A helical tyrosine of the target, a bacterial integron gene cassette protein, sits where both chains of the starting antibody Fv meet it.

Target: MTNFTSRELSKHERWVIAYEELVASLTDGFDMSIYEYTNDVSCRQRLEDERTEPGVQELWQRVELADSRLQEILRPTKRCIHGSYPPECFWYWGYPPNSPELESDLKAIDAL

Starting Fv: VH: EVQLVESGGGVVQPGRSLRLSCAASEFKNLFSIFHWVRQAPGKGLEWVALIHLLLTKTYYADSVKGRFTISRDNSKNTLYLQMNSLRAEDTAVYYCARNEFFNPRFGPGILVWGQGTTVTVSS VL: EIVMTQSPAFMSATPGDKVNISCKASQDVFWNANWYQQKPGEAAIFIIQEGNITQPGISPRFSGSGYGTDFTLTINNIESEDAAYYFCLQNKKEKQTFGGGTKVEIK

Folding the sequences together gives this model.
Amino acid sequence: MTNFTSRELSKHERWVIAYEELVASLTDGFDMSIYEYTNDVSCRQRLEDERTEPGVQELWQRVELADSRLQEILRPTKRCIHGSYPPECFWYWGYPPNSPELESDLKAIDAL
Amino acid sequence: EVQLVESGGGVVQPGRSLRLSCAASEFKNLFSIFHWVRQAPGKGLEWVALIHLLLTKTYYADSVKGRFTISRDNSKNTLYLQMNSLRAEDTAVYYCARNEFFNPRFGPGILVWGQGTTVTVSS
Amino acid sequence: EIVMTQSPAFMSATPGDKVNISCKASQDVFWNANWYQQKPGEAAIFIIQEGNITQPGISPRFSGSGYGTDFTLTINNIESEDAAYYFCLQNKKEKQTFGGGTKVEIK
């Protein structure tokens, strides 16, 4: 009987997978609050903060593909919805369609 | 430099009500989230409730949902916890706490804690 | 509800030891785990943000690591003043949960 060996994912691999899964799910909308939304999209900001790390650079083509897909989904906001990031951090400057609780929260903070 | 001071604790009988207050030195940052956290004698910390200052949205632990209500009075820089239908298991030190969700250097973690106020529920 | 499971519940350490405290989430919380120190008779203080960011004013002997479901608080060169309860907290969701706590004693 052969032993089965599993490899634990690196933190960067887990971040990219989380980002890819988030983007895939957002095509169907988002059914939670701005708190959960901004926590979820911050996986992309973590990748940006460590962009020069070899572990991130190895995965960057996947990040770029997910970015392209996310930019097709997002509708713009009038302001940054988390912290004070510039518009180049587009994940903090948009919201998915079909997201009624999130849209209500965004209206309350004058982001729509 | 935000400071939090809890008050309103005491000894009450089961089934009764009590309102806790938390005086904050300021409510300047409207993106703040305020929490109540409790600690039963000899036990760990239990998150109880939060309120978004700007959104006015509230969330509760399942153990208190339907019995406790978090609220605030912005003109007094004061947070409240209305505790109804009190039970013996609600006996704890109650802490007021705060974090900010639009501060990218600190994230949405709880940053500031009060000193606590003691609630004892016993006959 | 997301359950945070801490281990060990109790430990005894000698000054100078390296101590590790584990916190495991019942589901993926990504980086949304935080660590708090509570000394006897005091309110808790925030020591580690988002799994690995040591807070201002906290000794560099404290560090955090982990992502997803497995998080570790490390105390290097432990000192008698580090005797305390240590708690993790998930804030992935607005309904937050603490771990059960780890009591650290120094001999």
């Amino acid at each position: 009987m052969t032993n089965f060996t599993s490899r634990e994912l690196s933190k960067h691999e887990r971040w990219v997978i989380a980002y890819e899964e988030l983007v895939a799910s957002l095509t169907d909308g988002f059914d939670m609050s701005i708190y959960e939304y901004t926590n979820d999209v911050s996986c992309r900001q973590r990748l940006e903060d460590e962009r020069t790390e070899p572990g991130v650079q190895e995965l960057w083509q996947r990040v770029e593909l997910a970015d392209s897909r996310l930019q097709e989904i997002l509708r713009p906001t009038k302001r940054c919805i988390h912290g004070s990031y510039p518009p180049e951090c587009f994940w903090y400057w948009g919201y998915p369609p079909n997201s009624p609780e999130l849209e209500s929260d965004l209206k309350a903070i004058d982001a729509l | 430099e935000v400071q939090l001071v809890e008050s309103g604790g005491g000894v009450v009988q089961p089934g009764r009500s009590l309102r806790l207050s938390c005086a904050a030195s300021e409510f300047k940052n409207l993106f703040s989230i305020f929490h109540w956290v409790r600690q039963a004698p000899g036990k760990g910390l239990e998150w109880v409730a939060l309120i978004h200052l700007l959104l006015t949205k509230t969330y509760y632990a399942d153990s208190v949902k339907g019995r406790f209500t978090i609220s605030r009075d912005n003109s007094k820089n004061t947070l409240y916890l209305q505790m109804n239908s009190l039970r013996a298991e609600d006996t704890a030190v109650y802490y007021c706490a705060r974090n900010e969700f639009f501060n990218p250097r600190f994230g949405p973690g709880i940053l500031v804690w009060g000193q606590g106020t003691t609630v004892t529920v016993s006959s | 509800e997301i359950v945070m499971t801490q281990s060990p519940a109790f430990m005894s350490a000698t000054p100078g030891d390296k101590v590790n405290i584990s916190c495991k989430a019942s589901q993926d919380v990504f980086w949304n785990a935080n660590w708090y120190q509570q000394k006897p008779g005091e309110a808790a203080i925030f020591i580690i943000q988002e799994g690995n960011i040591t807070q201002p004013g906290i000794s560099p002997r404290f560090s955090g690591s982990g992502y997803g479901t497995d998080f570790t608080l490390t105390i290097n060169n432990i000192e008698s003043e580090d005797a305390a309860y240590y708690f993790c907290l998930q804030n992935k969701k607005e309904k937050q949960t603490f771990g059960g706590g780890t009591k650290v004693e120094i001999k």

All structures and binding effects here are computed, not measured. H: and L: mark the binder's heavy and light chains, and unprefixed residues are the target's. Numbering runs sequentially along each chain, not by an antibody scheme.

That tyrosine, Y35, is initially surrounded by H:I33, H:H52, H:P108 and L:E94. Nearby, H:K57 pairs with E101 and D105, L:K92 with D40, and L:E50 with R46, while L:W31 lies across S42, C43 and R46.

Carrying H:K57S/F101H and L:D28S/N32S, the binder forms a weaker predicted interaction than the starting Fv. H:K57 in CDR-H2 supplies salt bridges that serine cannot, whereas H:F101 only grazes I34, L:N32 grazes N39, and L:D28 has no regular partner. The mutant cannot be placed reliably, and no single mutation can be blamed.

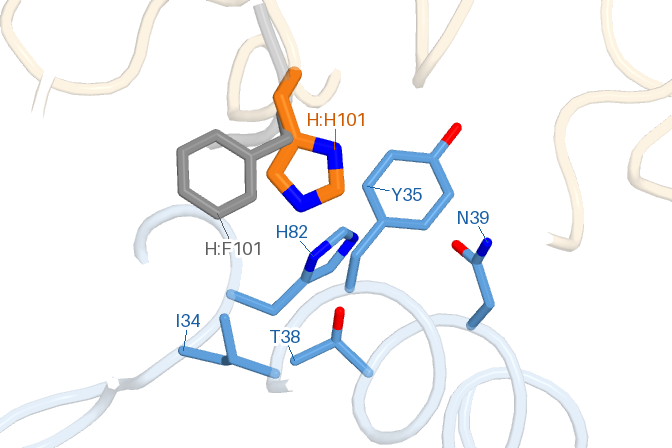
H:F101H near I34, Y35 and N39, with the mutant overlaid on the earlier pose (old side chain gray, new orange, target blue). Here and below, any dashes link polar atoms that lie close in one sampled model; only those that persist from model to model count as bonds in the text.

Carrying L:K92M, the Fv is predicted to be a weaker binder than the starting design. This CDR-L3 lysine pairs with D40, and its backbone hydrogen-bonds to N39. Methionine has similar reach but no charge, a plausible cause, although the mutant's pose is uncertain.

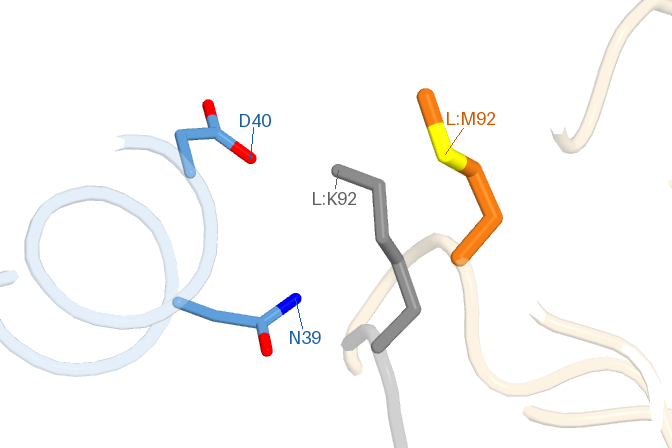
L:K92M beside N39 and D40.

With H:N103P, predicted affinity rises sharply. The CDR-H3 asparagine has no lasting contact, while proline rests against H82 and may also stiffen the loop. L:W31 and L:N32 gain hydrogen bonds to N39, as L:K92 loses its own and L:W31 leaves S42. This mutant becomes the current lead.

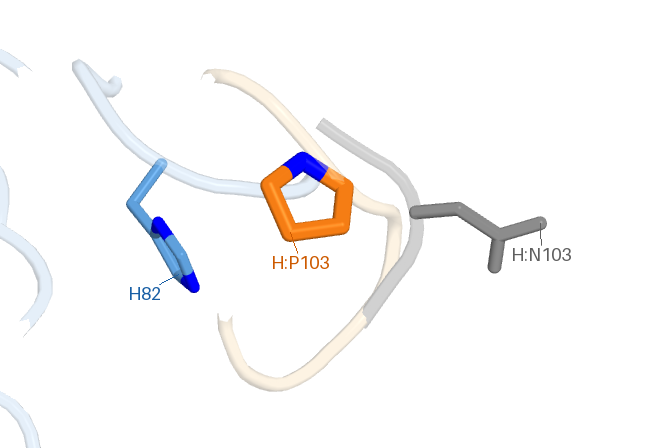
H:N103P beside H82.

Bottom line on H:E100N: poorer predicted binding. Neither residue at this CDR-H3 position engages the target consistently, but the L:N91 backbone loses its hydrogen bond to N39, so the effect is probably indirect.

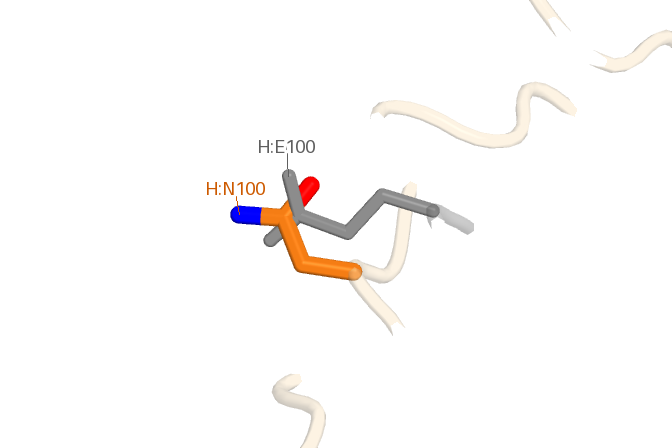
H:E100N, with no target residue near enough to draw.

Where H:L54F/F106S and L:N91L/K92T are made, modelled affinity drops steeply. H:F106 in CDR-H3 covers S42, Q45 and R46, and serine keeps none of these contacts. L:T92 trades the D40 salt bridge for glancing contacts, and L:L91 keeps the backbone bond to Y35 but not to N39. H:F54 fits closer against I109 than leucine does, apparently too little to offset the losses.

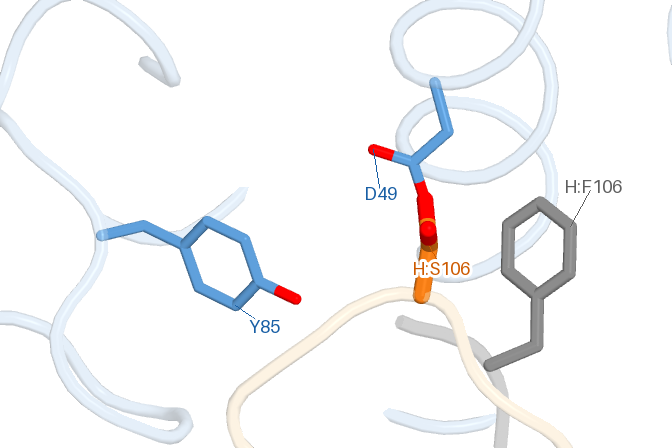
H:F106S near D49 and Y85, with the earlier binder overlaid on the new pose.

Carrying H:F101W and L:E50W, the binder forms a far weaker predicted interaction than the current lead. H:F101 by now nestles against I34, Y35 and I109, whereas tryptophan only brushes H82 and G83. In CDR-L2, L:W50 contacts S42 and R46 and makes a backbone hydrogen bond with R46, but gives up the salt bridge. Either mutation could be responsible.

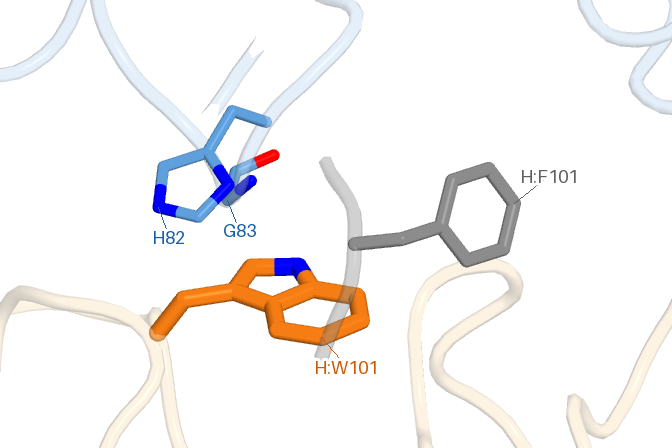
H:F101W near H82 and G83, with the earlier binder overlaid on the new pose.

Carrying H:F106M, the Fv is expected to be a much weaker binder than the current lead. Methionine does not take over the ring's contacts with S42, Q45 and R46. Its neighbours loosen too, H:F101 from I34 and H:F102 from I81 and H82, which suggests that the ring helps seat CDR-H3 in this lead.

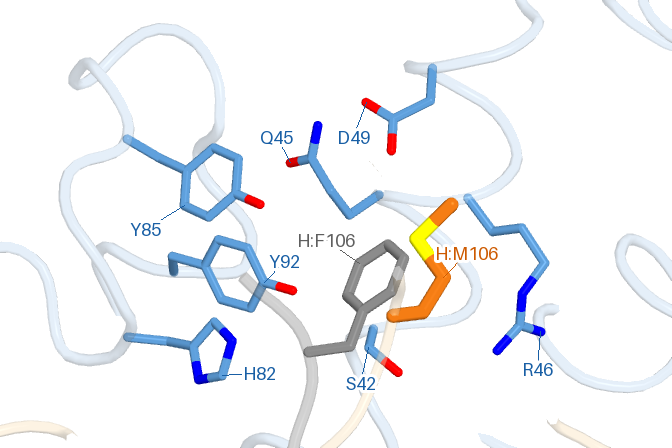
H:F106M with S42, Q45, R46 and nearby target residues.

The binder is modified through H:R105Q, and its computed affinity falls. This CDR-H3 arginine forms a salt bridge with D49 and a backbone hydrogen bond with H82. Glutamine, shorter and neutral, holds neither, which probably costs the loop an anchor.

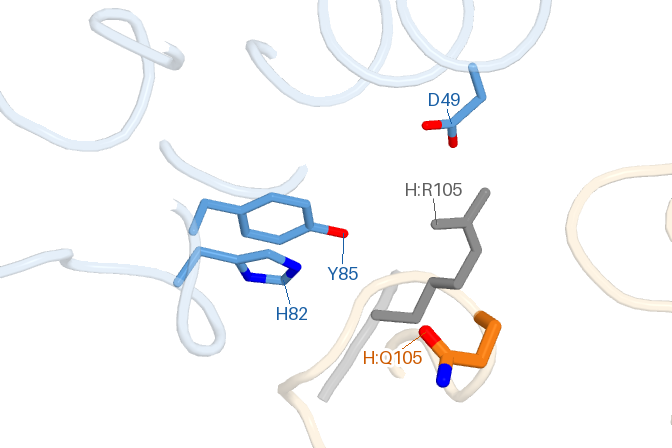
H:R105Q near D49, H82 and Y85.

Bottom line on H:L55N/E100Y/R105L/P108Y: much poorer predicted binding. In the current lead, H:L55 leans on D105, H:R105 holds D49 and H82, H:P108 skims Y35, and H:E100 has no regular partner. Losing the arginine may again matter, but without a dependable pose the causes cannot be separated.

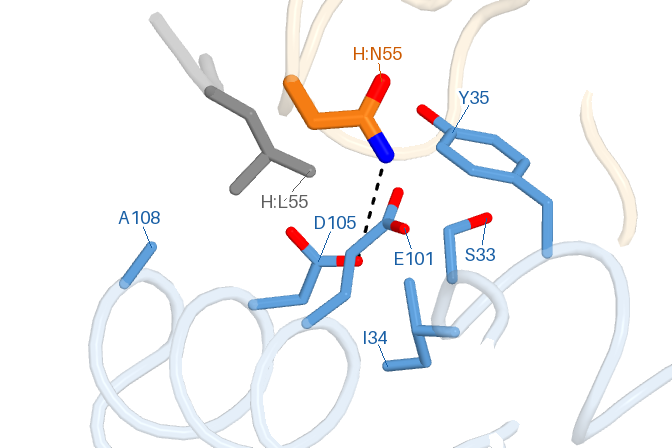
H:L55N with Y35, E101, D105 and nearby target residues.

Where L:N32F/K93R is made, predicted affinity climbs. In CDR-L1, L:F32 replaces a hydrogen bond to N39 with ring packing against it. In CDR-L3, L:R93 keeps the lysine's contact with M32, reaches E36 and forms a salt bridge with D40, a good match for this acidic stretch. L:F30 also settles onto D40 and C43, though L:W31 and L:N91 lose hydrogen bonds to N39. The credit cannot be divided, and both mutations pass into the current lead.

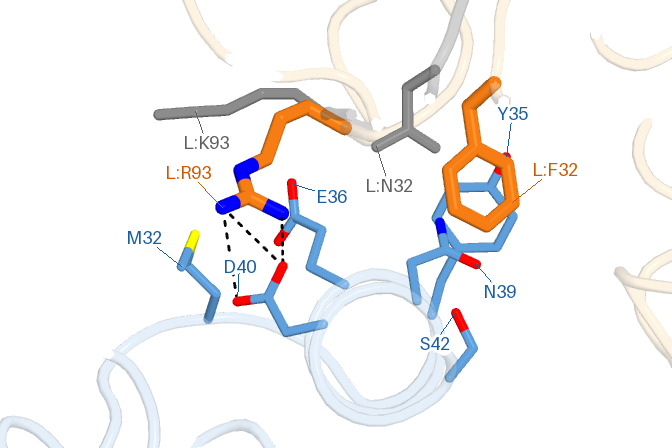
L:N32F/K93R with M32, E36, N39, D40 and nearby target residues.

Carrying H:F106K, the binder forms a predicted interaction that roughly matches that of the current lead. Here the phenylalanine is already disengaged from the target, as is the lysine, which may explain why a previously sensitive position now tolerates change. The mutation is not kept.

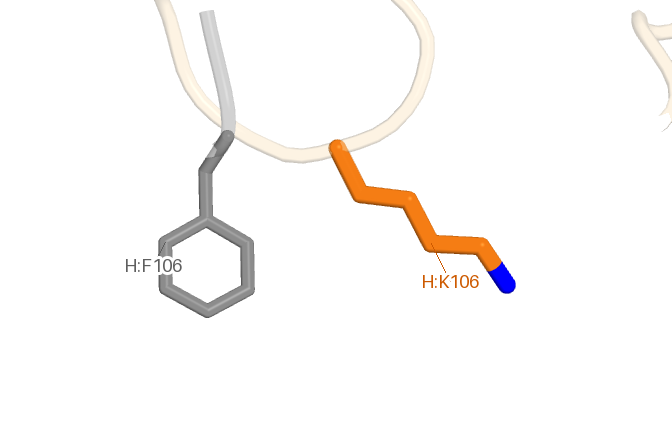
H:F106K, with the earlier binder overlaid on the new pose and no target residue near enough to draw.

Carrying H:F102R and L:F32Y, the Fv is predicted to bind about as well as the current lead. H:R102 gives up the phenylalanine's contact with H82, while L:Y32 stays against N39 and adds a hydrogen bond to S42. The effects may cancel or both be small, and neither mutation is carried forward.

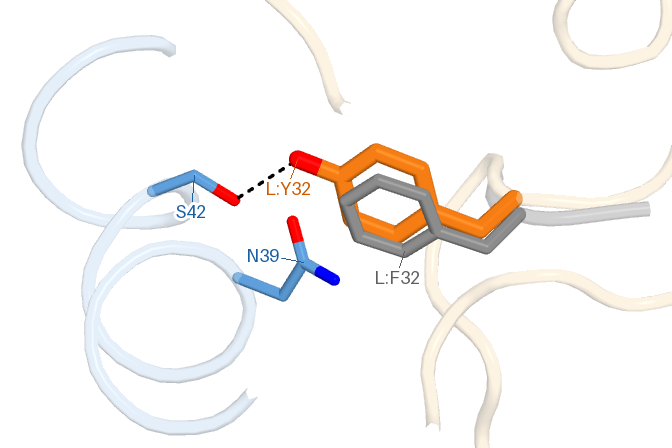
L:F32Y beside N39 and S42.

With H:F31W/K57H/F101I/P108L, modelled affinity rises. H:H57 stays against E101 and hydrogen-bonds to D105, replacing the lysine's salt bridges. H:I101 drops the ring's contacts with I34 and Y35, and heavy-chain positions 31 and 108 have no lasting contact before or after. Elsewhere, L:N91 regains its backbone bond to N39, L:Q96 bonds to Y35, and L:K92 releases D40. These mixed changes do not single out a cause, and all four mutations enter the current lead.

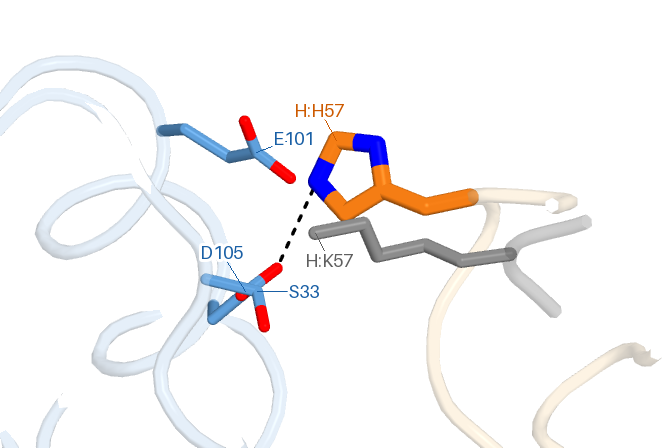
H:K57H near S33, E101 and D105.

Bottom line on L:E50M: poorer predicted binding. Glutamate forms a salt bridge with R46, which neutral methionine only grazes. This single mutation points to the value of charge pairing here, although the L:Q96 bond to Y35 and some CDR-H3 packing also go.

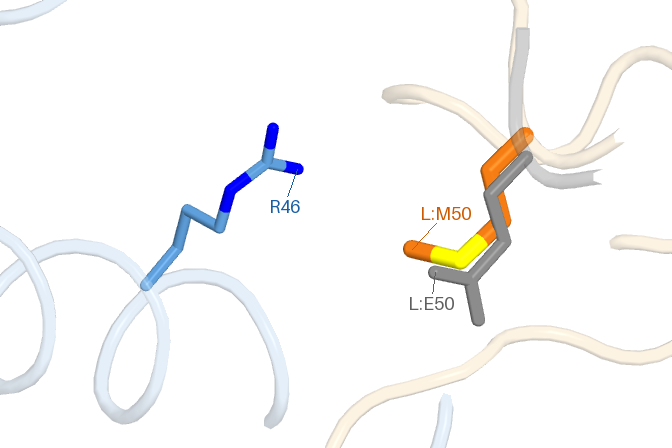
L:E50M beside R46.

Where L:F32V is made, computed affinity falls a long way. The short, branched valine seems unable to reach N39 as the ring does. L:F30 also leaves D40, and both H:H57 and H:Y59 lose E101, suggesting a shift across the interface.

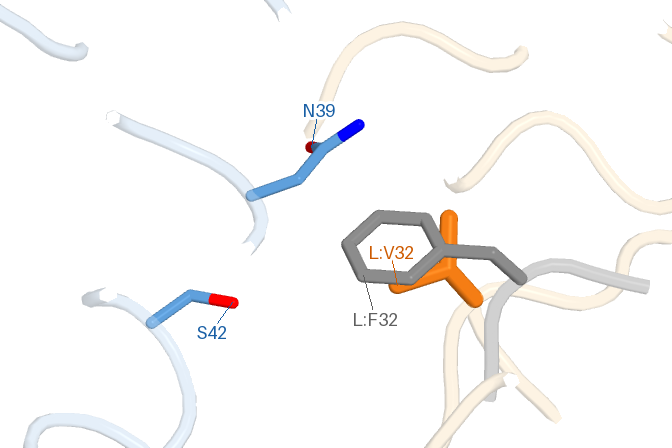
L:F32V near N39 and S42.

Carrying H:H57Y, the binder forms a far weaker predicted interaction than the current lead. Tyrosine merely skims S33 and D105, losing histidine's packing with E101 and its hydrogen bond to D105, and H:H52 comes off Y35. The larger ring probably cannot place its donor group as histidine does.

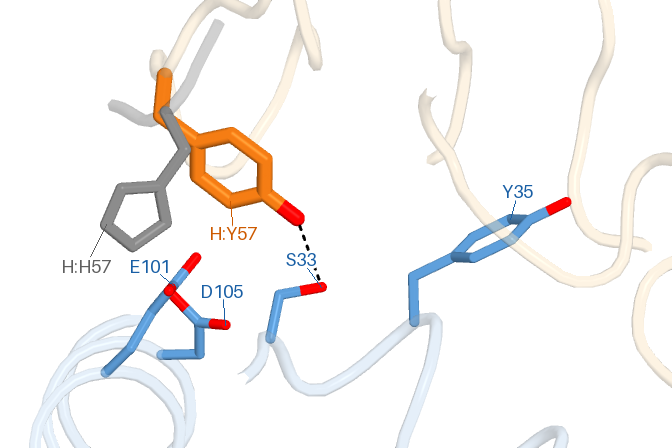
H:H57Y near S33, Y35, E101 and D105.

Carrying H:Y59F and L:E50D, the Fv is expected to be a weaker binder than the current lead. H:F59 in CDR-H2 lacks the hydroxyl that bonds to E101, and packing by H:H52 and H:H57 is lost too. L:D50 still pairs with R46, so the missing hydroxyl is the likelier cause, though the shorter acid may contribute.

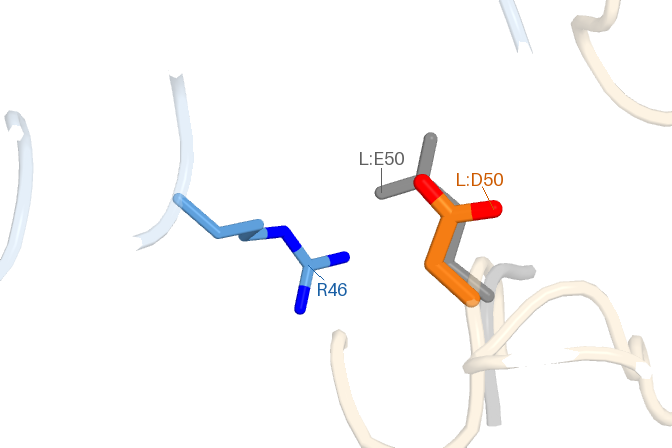
L:E50D beside R46.

The best design overall carries H:F31W/K57H/F101I/N103P/P108L and L:N32F/K93R. It has a confidently modelled interface and is predicted to bind far better than the starting Fv.

Final Fv: VH: EVQLVESGGGVVQPGRSLRLSCAASEFKNLWSIFHWVRQAPGKGLEWVALIHLLLTHTYYADSVKGRFTISRDNSKNTLYLQMNSLRAEDTAVYYCARNEIFPPRFGLGILVWGQGTTVTVSS VL: EIVMTQSPAFMSATPGDKVNISCKASQDVFWFANWYQQKPGEAAIFIIQEGNITQPGISPRFSGSGYGTDFTLTINNIESEDAAYYFCLQNKREKQTFGGGTKVEIK

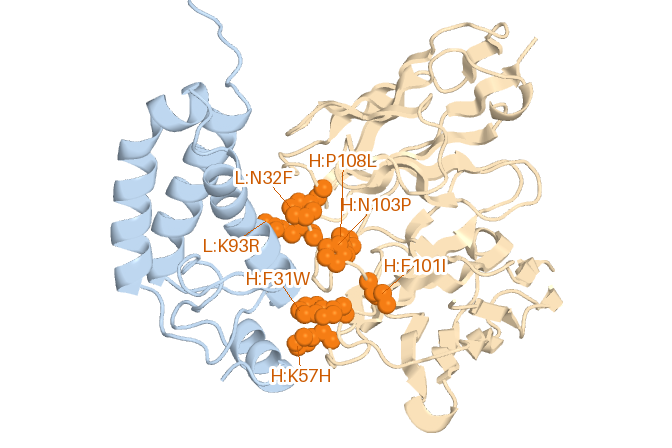
The whole final complex, with the target pale blue, the binder pale orange and side chains changed from the start as orange spheres.

The predictions favor a binder that encloses Y35, with packing from H:I33, H:H52, H:F106 and L:E94 and hydrogen bonds from L:Q96 and the L:N91 backbone. They favor aromatics at L:F30, L:W31 and L:F32 over the helical surface from N39 to R46. Complementary charges lie around this core: L:E50 opposite R46, L:R93 opposite D40 and L:D28 opposite R14. The acidic E101 and D105 suit well-placed hydrogen-bond donors, H:Y59 and H:H57. In CDR-H3, H:P103 is the one gain traced to a single mutation, and H:R105 is preferred to glutamine.

The same predictions argue against a small side chain in place of L:F32, a neutral one in place of L:E50, and tyrosine in place of H:H57. They also call for care with H:F106, whose contacts vary from lead to lead, and with H:E100, which seems to matter without holding the target directly.